The problem at this site is how to cover exposed hydrophobic side chains without stranding the charges around them. The target, a CopG family transcriptional regulator from Halorubraceae, presents a C-terminal helix on which leucines and a tryptophan lie among many acidic residues, with a short loop from earlier in the chain nearby. Our starting point is a helical minibinder of 83 residues. All structures and binding effects here are model predictions, and experiments might tell a different story.

Target sequence: MKDRQVRLRDDHYQYVQDSAFTLSGLVREAINDVMEGKDEFPSATSRDTDEHELIRTSVTVTDEHEEYLRSQDVVFSVFVHQLIEKRMMRERKLEQLEEEWEDGLD

Starting binder: HITKQEYRQFKQRSFQEIRQAYQEYQRSGDRRAYERFRDEQLQEIYDFYRQMTPEQQRPMREVFSDPGYAEQFYEYWKERAIR

Folding the sequences together gives this model.
Amino acid sequence: MKDRQVRLRDDHYQYVQDSAFTLSGLVREAINDVMEGKDEFPSATSRDTDEHELIRTSVTVTDEHEEYLRSQDVVFSVFVHQLIEKRMMRERKLEQLEEEWEDGLD
Amino acid sequence: HITKQEYRQFKQRSFQEIRQAYQEYQRSGDRRAYERFRDEQLQEIYDFYRQMTPEQQRPMREVFSDPGYAEQFYEYWKERAIR
Repeated sequence: MKDRQVRLRDDHYQYVQDSAFTLSGLVREAINDVMEGKDEFPSATSRDTDEHELIRTSVTVTDEHEEYLRSQDVVFSVFVHQLIEKRMMRERKLEQLEEEWEDGLD
Repeated sequence: HITKQEYRQFKQRSFQEIRQAYQEYQRSGDRRAYERFRDEQLQEIYDFYRQMTPEQQRPMREVFSDPGYAEQFYEYWKERAIR
């Protein structure tokens, strides 16, 4: 196991803290998906942190994950940022759809 | 045709079953049994959706027409159940 430091946007940090998941667990599963060809690392090299505080935390990955990340042209902070943002946006949309679903019933 | 009360009752029962299955998975480590439960529960949610009128279905029609989107909805549903 290897530790990687990352700074998260405050809203991303809070989302993970409020969830049933750990940040490390989410990141490890996302790396597995890329290694299995089910997903891709972002090509972007920066992230939007405007109007947010950043919270420093650590992510634990396997030695295999670390070796793979080093072989790839990926900015880890961007990868984690996009992973959490995508998850938050998807959850928000599904919550809206479920609310509309129930509200439309008699 | 489904009422709000019928929806809430279905959701409550579904959440109870999900919590029980998740606790059993944590005890047993039997991933195959849990995956089978997940597939069955998603089918039950879909069957409930199908009892609705077309107008009642409308907000979720895109979700249940695409297997990948339906799986995302189940993950959302499960997370609410176990939170």

At the outset, the binder's first helix runs past the target's acidic tail, with Arg8 paired to target Glu102 and Lys11 to target Glu98. Binder Tyr7, Tyr49, Met52, Pro59, Met60 and Phe64 surround target Trp101, while Tyr69, Phe73 and Tyr76 of the fourth helix cover target Leu94. This design is the current lead until a variant outranks it, and every mutation is made in the binder.

The first trial combines His1Leu, Tyr69Phe and Arg80Thr, and the design ranks about the same. Leu1 gives up the hydrogen bond to target Asp106, Thr80 loses the salt bridge to target Glu98, and Phe69 rests on target Leu94 as the tyrosine did. Both polar links seem dispensable in this combination. The starting design stays.

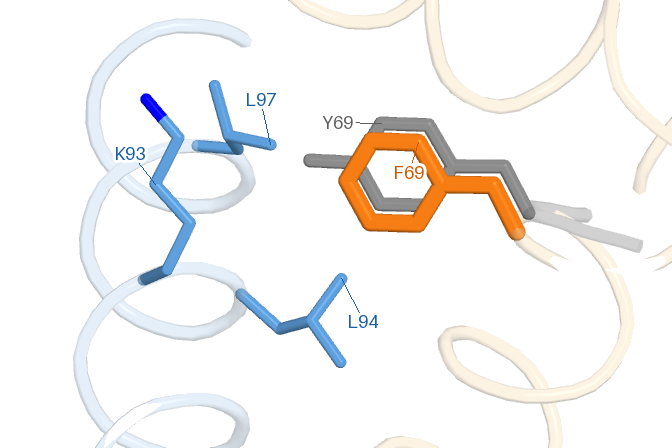
Tyr69Phe beside target Lys93, Leu94 and Leu97, with the old side chain gray, the new one orange and target residues blue. Dashes in these pictures mark polar contacts in a single prediction; only those that persist from model to model count as bonds in the text.

With Pro59Ala, Met60Trp and Phe64Lys, the binder is predicted to bind much more weakly. All the original residues touch target Trp101, with Pro59 also reaching Glu100 and Met60 reaching Leu97. The variant cannot be placed reliably, so its contacts are unknown. Shrinking, enlarging and charging neighbouring parts of one hydrophobic cradle plausibly ruins its shape, though no single mutation can be blamed.

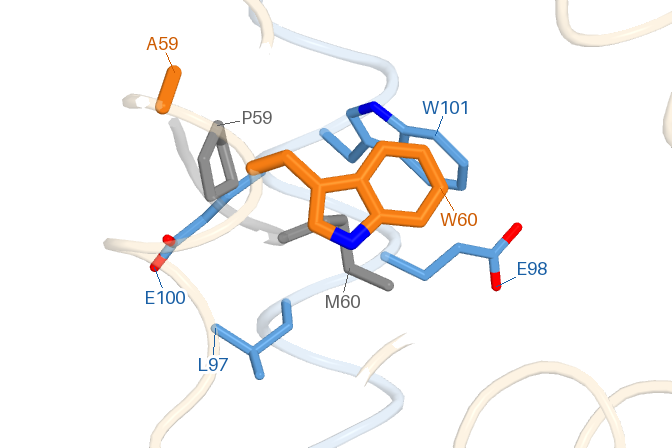
Pro59Ala and Met60Trp near target Leu97, Glu100 and Trp101, with the variant superimposed on the earlier pose.

Tyr69Phe, Glu79Arg and Arg80Leu together leave the ranking essentially unchanged. Phe69 lies against target Arg90 as well as Leu94. Arg79 trades contact with target Phe21 for a salt bridge to Glu91, while Leu80 abandons target Glu98, whose hydrogen bond to binder Tyr76 is replaced by one to Trp77. The gains and losses may simply cancel, and none of these mutations is kept.

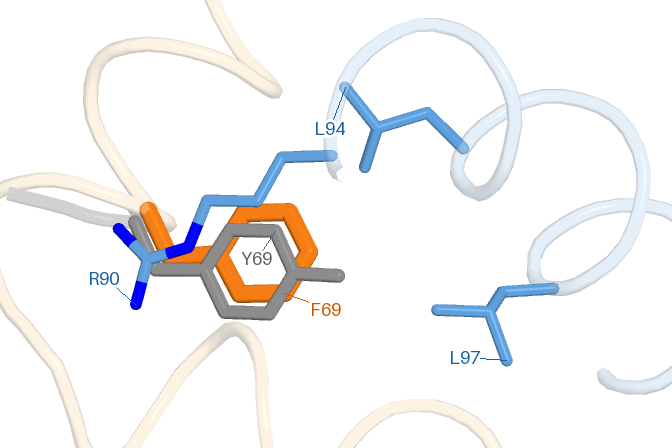
Tyr69Phe by target Arg90, Leu94 and Leu97, with the old binder superimposed on the new pose.

Gln56Pro on its own ranks far lower. Gln56, in the third helix, makes a backbone hydrogen bond with target Trp101 and leans on Leu105. Proline lacks an amide hydrogen and restricts the backbone, so it could disturb the local helix geometry. That remains a guess, because the variant has no dependable pose.

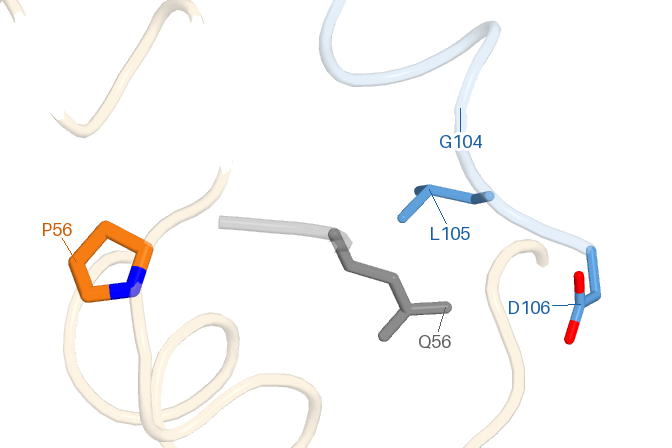
Gln56Pro near target Gly104, Leu105 and Asp106, with the variant overlaid on the earlier pose.

Tyr69Asn makes little difference to the score. The short amide no longer reaches target Leu94, and elsewhere binder Arg31 forms salt bridges to target Asp33 and Glu36 while coming close to the like-charged Lys38. The ring at position 69 appears optional, perhaps because binder Phe73 and Tyr76 also cover that leucine. The current lead is unchanged.

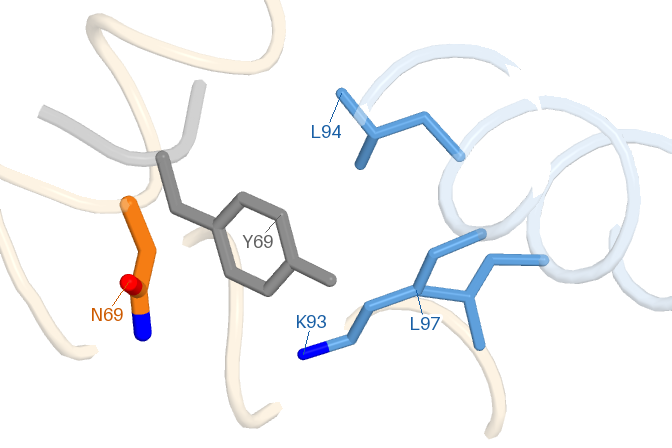
Tyr69Asn alongside target Lys93, Leu94 and Leu97.

The set Lys4Arg, Gln41Lys and Lys78Leu is predicted to bind more tightly. Arg4 retains the main-chain hydrogen bond to target Asp106 and adds bonds to the backbone of Glu102, Asp103 and Leu105, as suits a guanidinium group facing the carbonyls at a helix end. Leu78 meets target Phe21, where the lysine had no lasting contact, and position 41 stays out of the interface. Binder Phe73 also gains contact with target Glu98 and Trp101, and Trp77 bonds to Glu98. The credit cannot be divided, and all three mutations pass into the current lead.

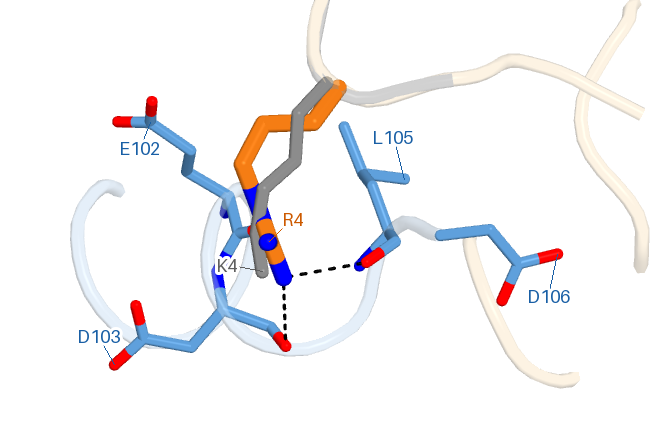
Lys4Arg with target Glu102, Asp103, Leu105 and Asp106, the old binder overlaid on the new pose.

Arg4Phe then ranks about level with that design. The ring still lies on target Glu102 and Leu105 but makes none of the arginine's hydrogen bonds. Target Glu102 changes partners, leaving binder Arg8 for Tyr7 and Lys11. Arginine's bonding network therefore seems replaceable, at least by a large side chain that covers the same surface. Arg4 is retained.

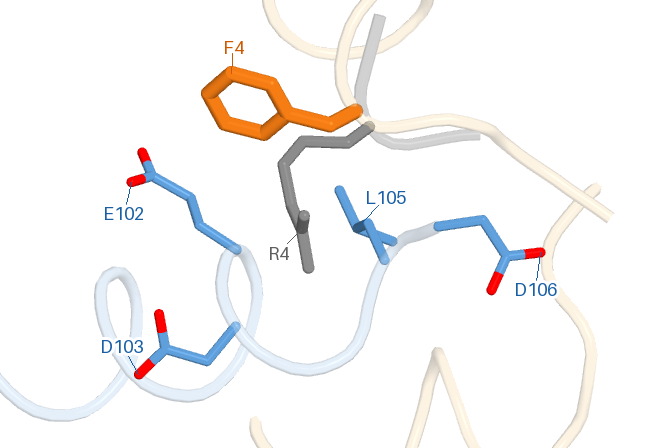
Arg4Phe against target Glu102, Asp103, Leu105 and Asp106.

Under Tyr7Asn, Tyr76Trp and Leu78Arg, the modelled interface deteriorates sharply. Tyr7 spans target Glu98, Trp101, Glu102 and Leu105, whereas Asn7 reaches only the leucine. Trp76 preserves the packing along the target helix, but Glu98 loses its hydrogen bonds from both binder tyrosines. Arg78 leaves target Phe21, and binder Tyr49 slips off Trp101. Lost aromatic cover and lost hydroxyls are both plausible causes.

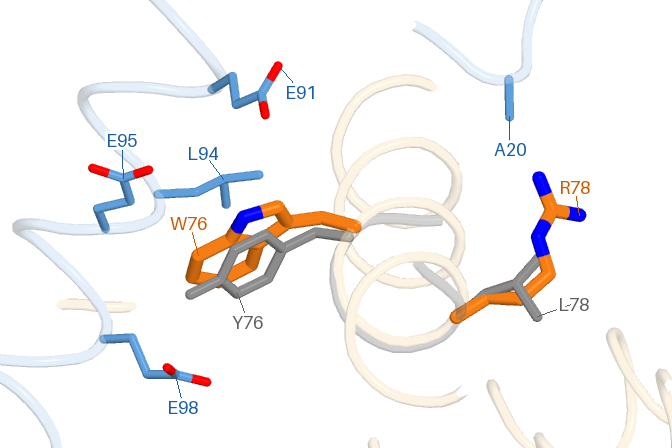
Tyr76Trp and Leu78Arg with target Ala20, Glu91, Leu94 and Glu98, the old binder superimposed on the new pose.

Arg4Glu, Gln56Glu and Pro59Gln are together expected to reduce affinity greatly. Glu4 holds only the main-chain bond to target Asp106, and Glu56 touches Trp101 without the former backbone bond. Gln59 does hydrogen-bond to that tryptophan, but binder Phe64 loses it and Met60 loses target Leu97. New carboxylates beside an acidic tail should be repelled, which may combine with the loosened packing.

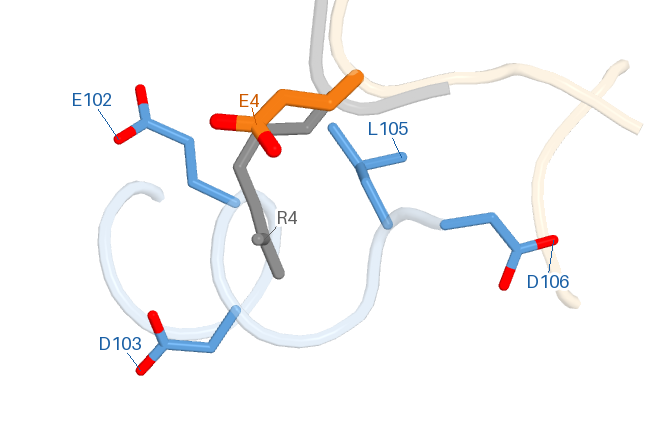
Arg4Glu facing target Glu102, Asp103, Leu105 and Asp106.

The single mutation Glu79Tyr is far inferior by the score. In the current lead, Glu79 nestles against the target loop at Ser19, Ala20 and Phe21 and bonds to the Ala20 backbone, despite lying near the like-charged Glu91. Tyr79 merely grazes target Asp18, and binder Phe73 comes away from target Glu98 and Trp101. The ring probably cannot fit where the glutamate sits.

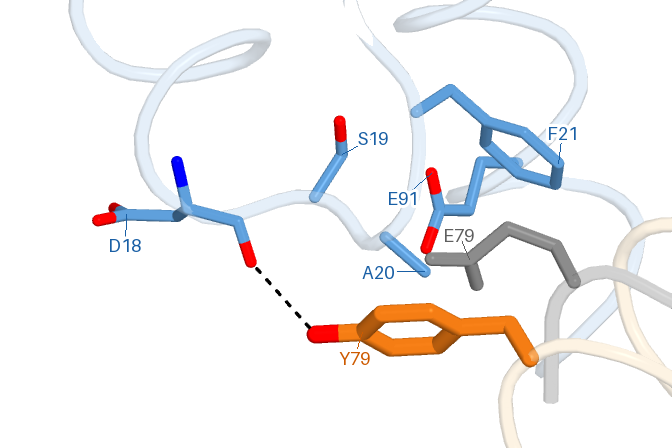
Glu79Tyr near target Asp18, Ser19, Ala20, Phe21 and Glu91.

Gln56Tyr is predicted to bind far more weakly. Locally little seems amiss, since the backbone bond to target Trp101 and the contact with Leu105 survive and Gly104 is added. The losses are remote: binder Phe73 leaves target Trp101, Glu79 leaves Ser19, and Arg80 loses the salt bridge it makes with Glu91 in the current lead. The bulkier residue may shift the whole binder.

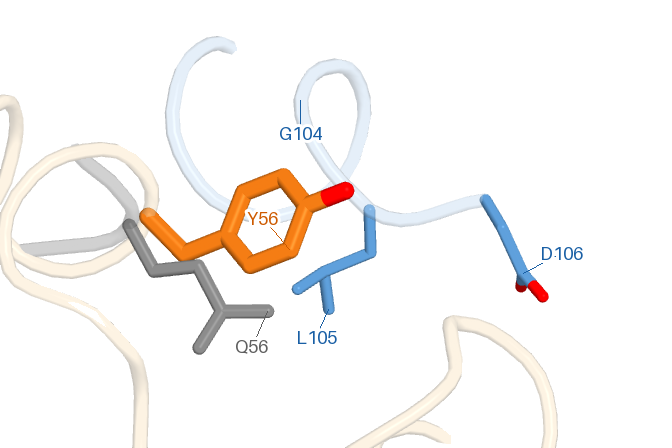
Gln56Tyr beside target Gly104, Leu105 and Asp106.

Gln56Met also ranks lower, though less dramatically. Methionine is close to glutamine in size and reproduces its contacts, yet binder Phe73 again parts from target Trp101, and Glu79 no longer packs against Ala20. The local contacts do not explain the drop, but both the size and the polarity of glutamine may matter. Gln56 stays.

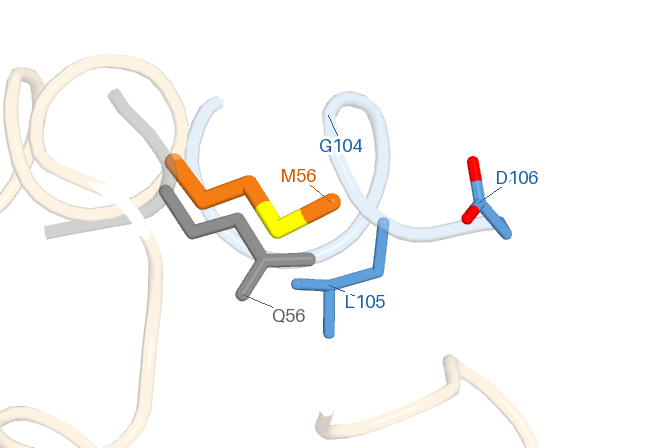
Gln56Met beside target Gly104, Leu105 and Asp106.

The combination His1Arg, Tyr76Trp and Leu78Gly is expected to reduce affinity. Arg1 makes a salt bridge with target Asp106, but Trp76 again fails to bond to Glu98, and Gly78 has no side chain to offer Phe21. Glycine may also destabilize the fourth helix. Further salt bridges, from binder Glu79 to target Arg87 and from binder Arg80 to target Glu98, are not enough to compensate.

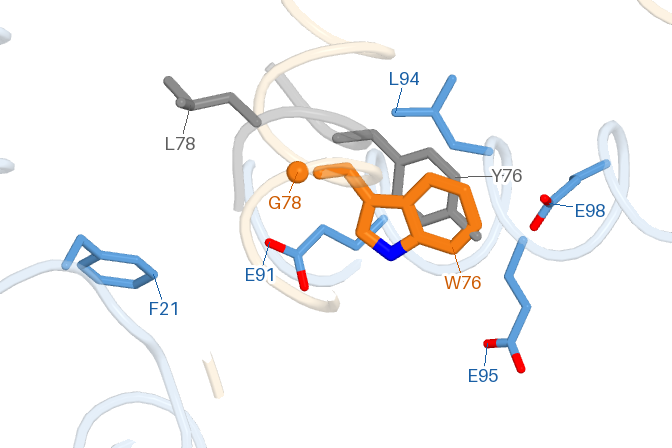
Tyr76Trp and Leu78Gly with target Phe21, Glu91, Leu94 and Glu98.

With Glu79Asn alone, the modelled interface improves. Asn79 keeps the contact with target Ser19 and the bond to the Ala20 backbone, and it hydrogen-bonds to Glu91, where the glutamate set charge against like charge. Binder Tyr22 now engages target Ala20, and Glu75 settles on Phe21. Replacing repulsion with a hydrogen bond is the likely benefit, and it comes despite the loss of binder Arg80's salt bridge to target Glu91. Asn79 joins the current lead.

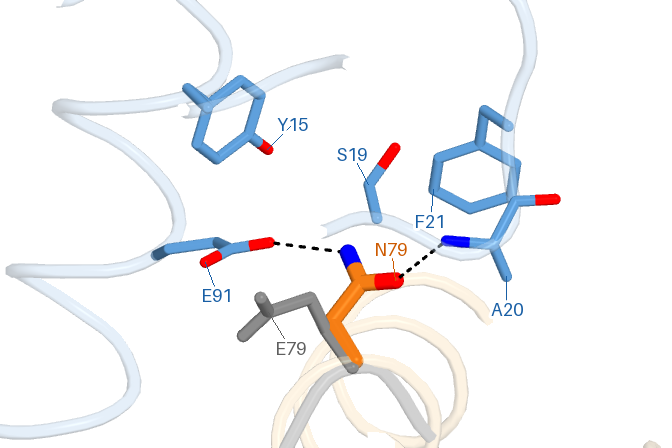
Glu79Asn among target Tyr15, Ser19, Ala20, Phe21 and Glu91, with the old binder overlaid on the new pose.

Asn79Gly ranks much lower. Glycine makes no stable contact with the target, so the bridge between its loop and Glu91 disappears. Binder Tyr22 lets go of target Ala20, and Tyr76 loses its bond to Glu98. Removing the negative charge is evidently not sufficient, and the amide itself seems useful.

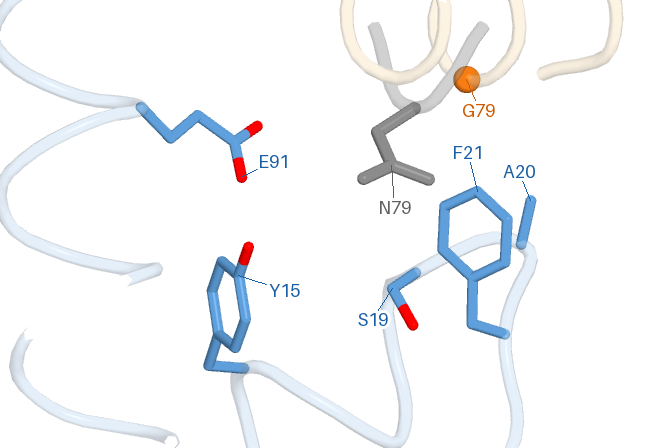
Asn79Gly among target Tyr15, Ser19, Ala20, Phe21 and Glu91.

Lys11Gln, Phe64Trp and Tyr76Leu give a design that is much inferior by the score. Gln11 reduces the salt bridge with target Glu98 to a neutral hydrogen bond, and Trp64 does not hold Phe64's contact with Trp101. Leu76 still covers target Leu94 and Glu95 but no longer touches Glu98. The surroundings of both Glu98 and Trp101 are thinned at once, so their shares of the loss are unclear.

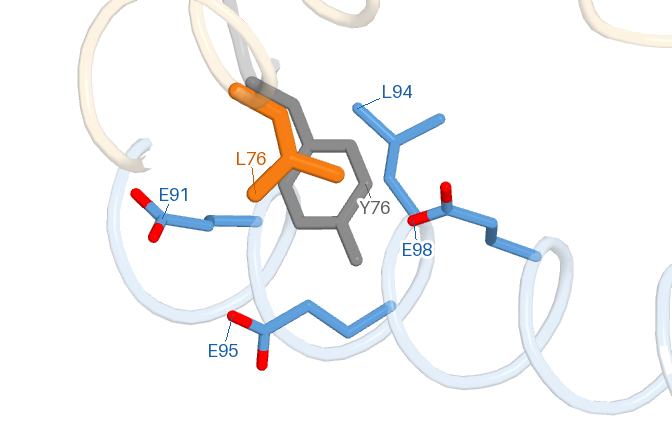
Tyr76Leu opposite target Glu91, Leu94, Glu95 and Glu98.

A variant carrying Thr3Ile, Phe73Tyr and Leu78Val is predicted to bind more weakly. Tyr73 keeps its packing and adds a hydrogen bond to target Glu98. However, Val78 only brushes target Ala20, on which Leu78 now rests, and Ile3 loses a faint contact with the tail, where binder Arg4 also sheds bonds to the Asp103 and Leu105 backbone. An extra bond to Glu98 does not, it seems, guarantee a gain.

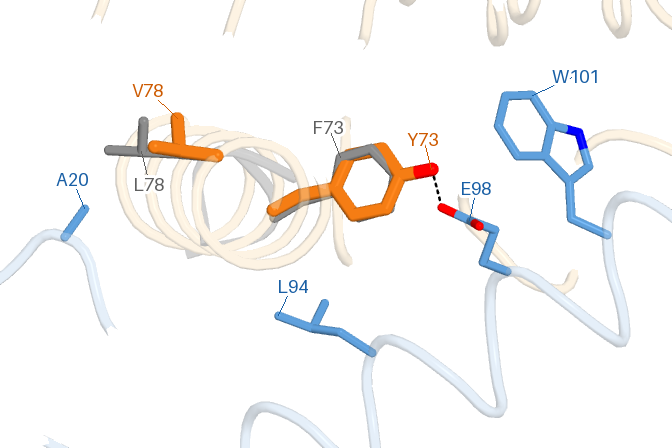
Phe73Tyr and Leu78Val with target Ala20, Leu94, Glu98 and Trp101.

Asn79Val is expected to reduce affinity substantially. Valine still touches target Ser19, but its side chain cannot hydrogen-bond to Ala20 or Glu91. Binder Glu75 loses its salt bridge to target Arg90 and Tyr76 leaves Leu94, losses that new contacts from binder Val63, Asp66 and Tyr69 do not repay. Compactness without polarity appears inadequate here.

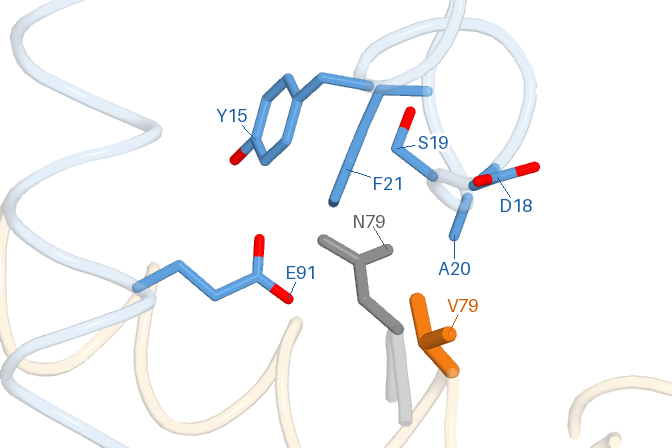
Asn79Val near target Asp18, Ser19, Ala20, Phe21 and Glu91.

With Gln9Glu, Pro59Leu and Glu75Leu, the modelled interface deteriorates. Position 9 has no persistent target contact in either form. Leu59 keeps target Glu100 but loses Trp101, and Leu75 forfeits both the contact with Phe21 and the salt bridges to Arg87 and Arg90. Either loss could account for the result, and the current lead stands.

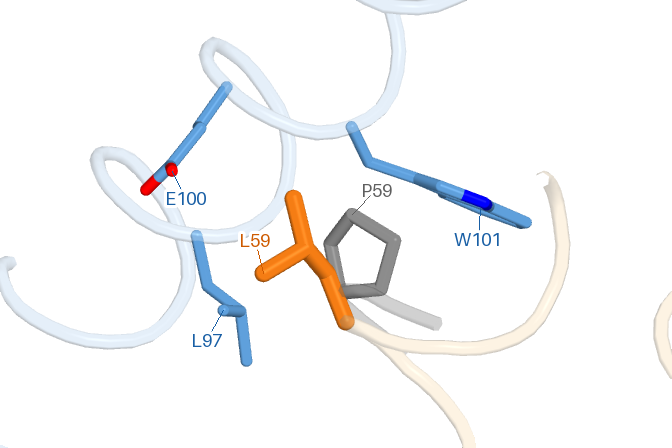
Pro59Leu next to target Leu97, Glu100 and Trp101.

The best design overall carries Lys4Arg, Gln41Lys, Lys78Leu and Glu79Asn. It ranks far higher than the start, and its interface is predicted with confidence.

Final binder: HITRQEYRQFKQRSFQEIRQAYQEYQRSGDRRAYERFRDEKLQEIYDFYRQMTPEQQRPMREVFSDPGYAEQFYEYWLNRAIR

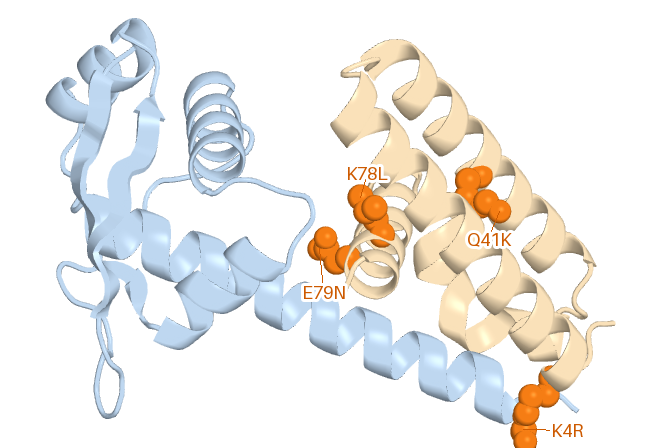
The final complex, with the target pale blue, the binder pale orange and side chains that differ from the start as orange spheres.

The predictions favor a binder that encloses target Trp101 and its neighbouring leucines with closely fitted nonpolar side chains, here Tyr7, Tyr49, Met52, Pro59, Met60 and Phe64, with Phe73 and Tyr76 over target Leu94. Target Glu98 is well served by binder Lys11 and the hydroxyls of Tyr7 and Tyr76, although those preferences come from combined mutations. At the target's tail, glutamine outranks every alternative tried at binder position 56, and position 4 accepts arginine or phenylalanine. Toward the target loop, the clearest preference is for a small, neutral hydrogen-bonding residue, Asn79, linking target Ala20 to Glu91. Beside it, the favored design has binder Leu78 on the loop and Glu75 facing target Arg87 and Arg90. Binder positions 1, 69 and 80 look tolerant. The changes to avoid, on these predictions, are new acids near the target's acidic tail, reshaping of the tryptophan cradle, removal of the tyrosine hydroxyls facing target Glu98, and an aromatic, nonpolar or absent side chain at binder position 79.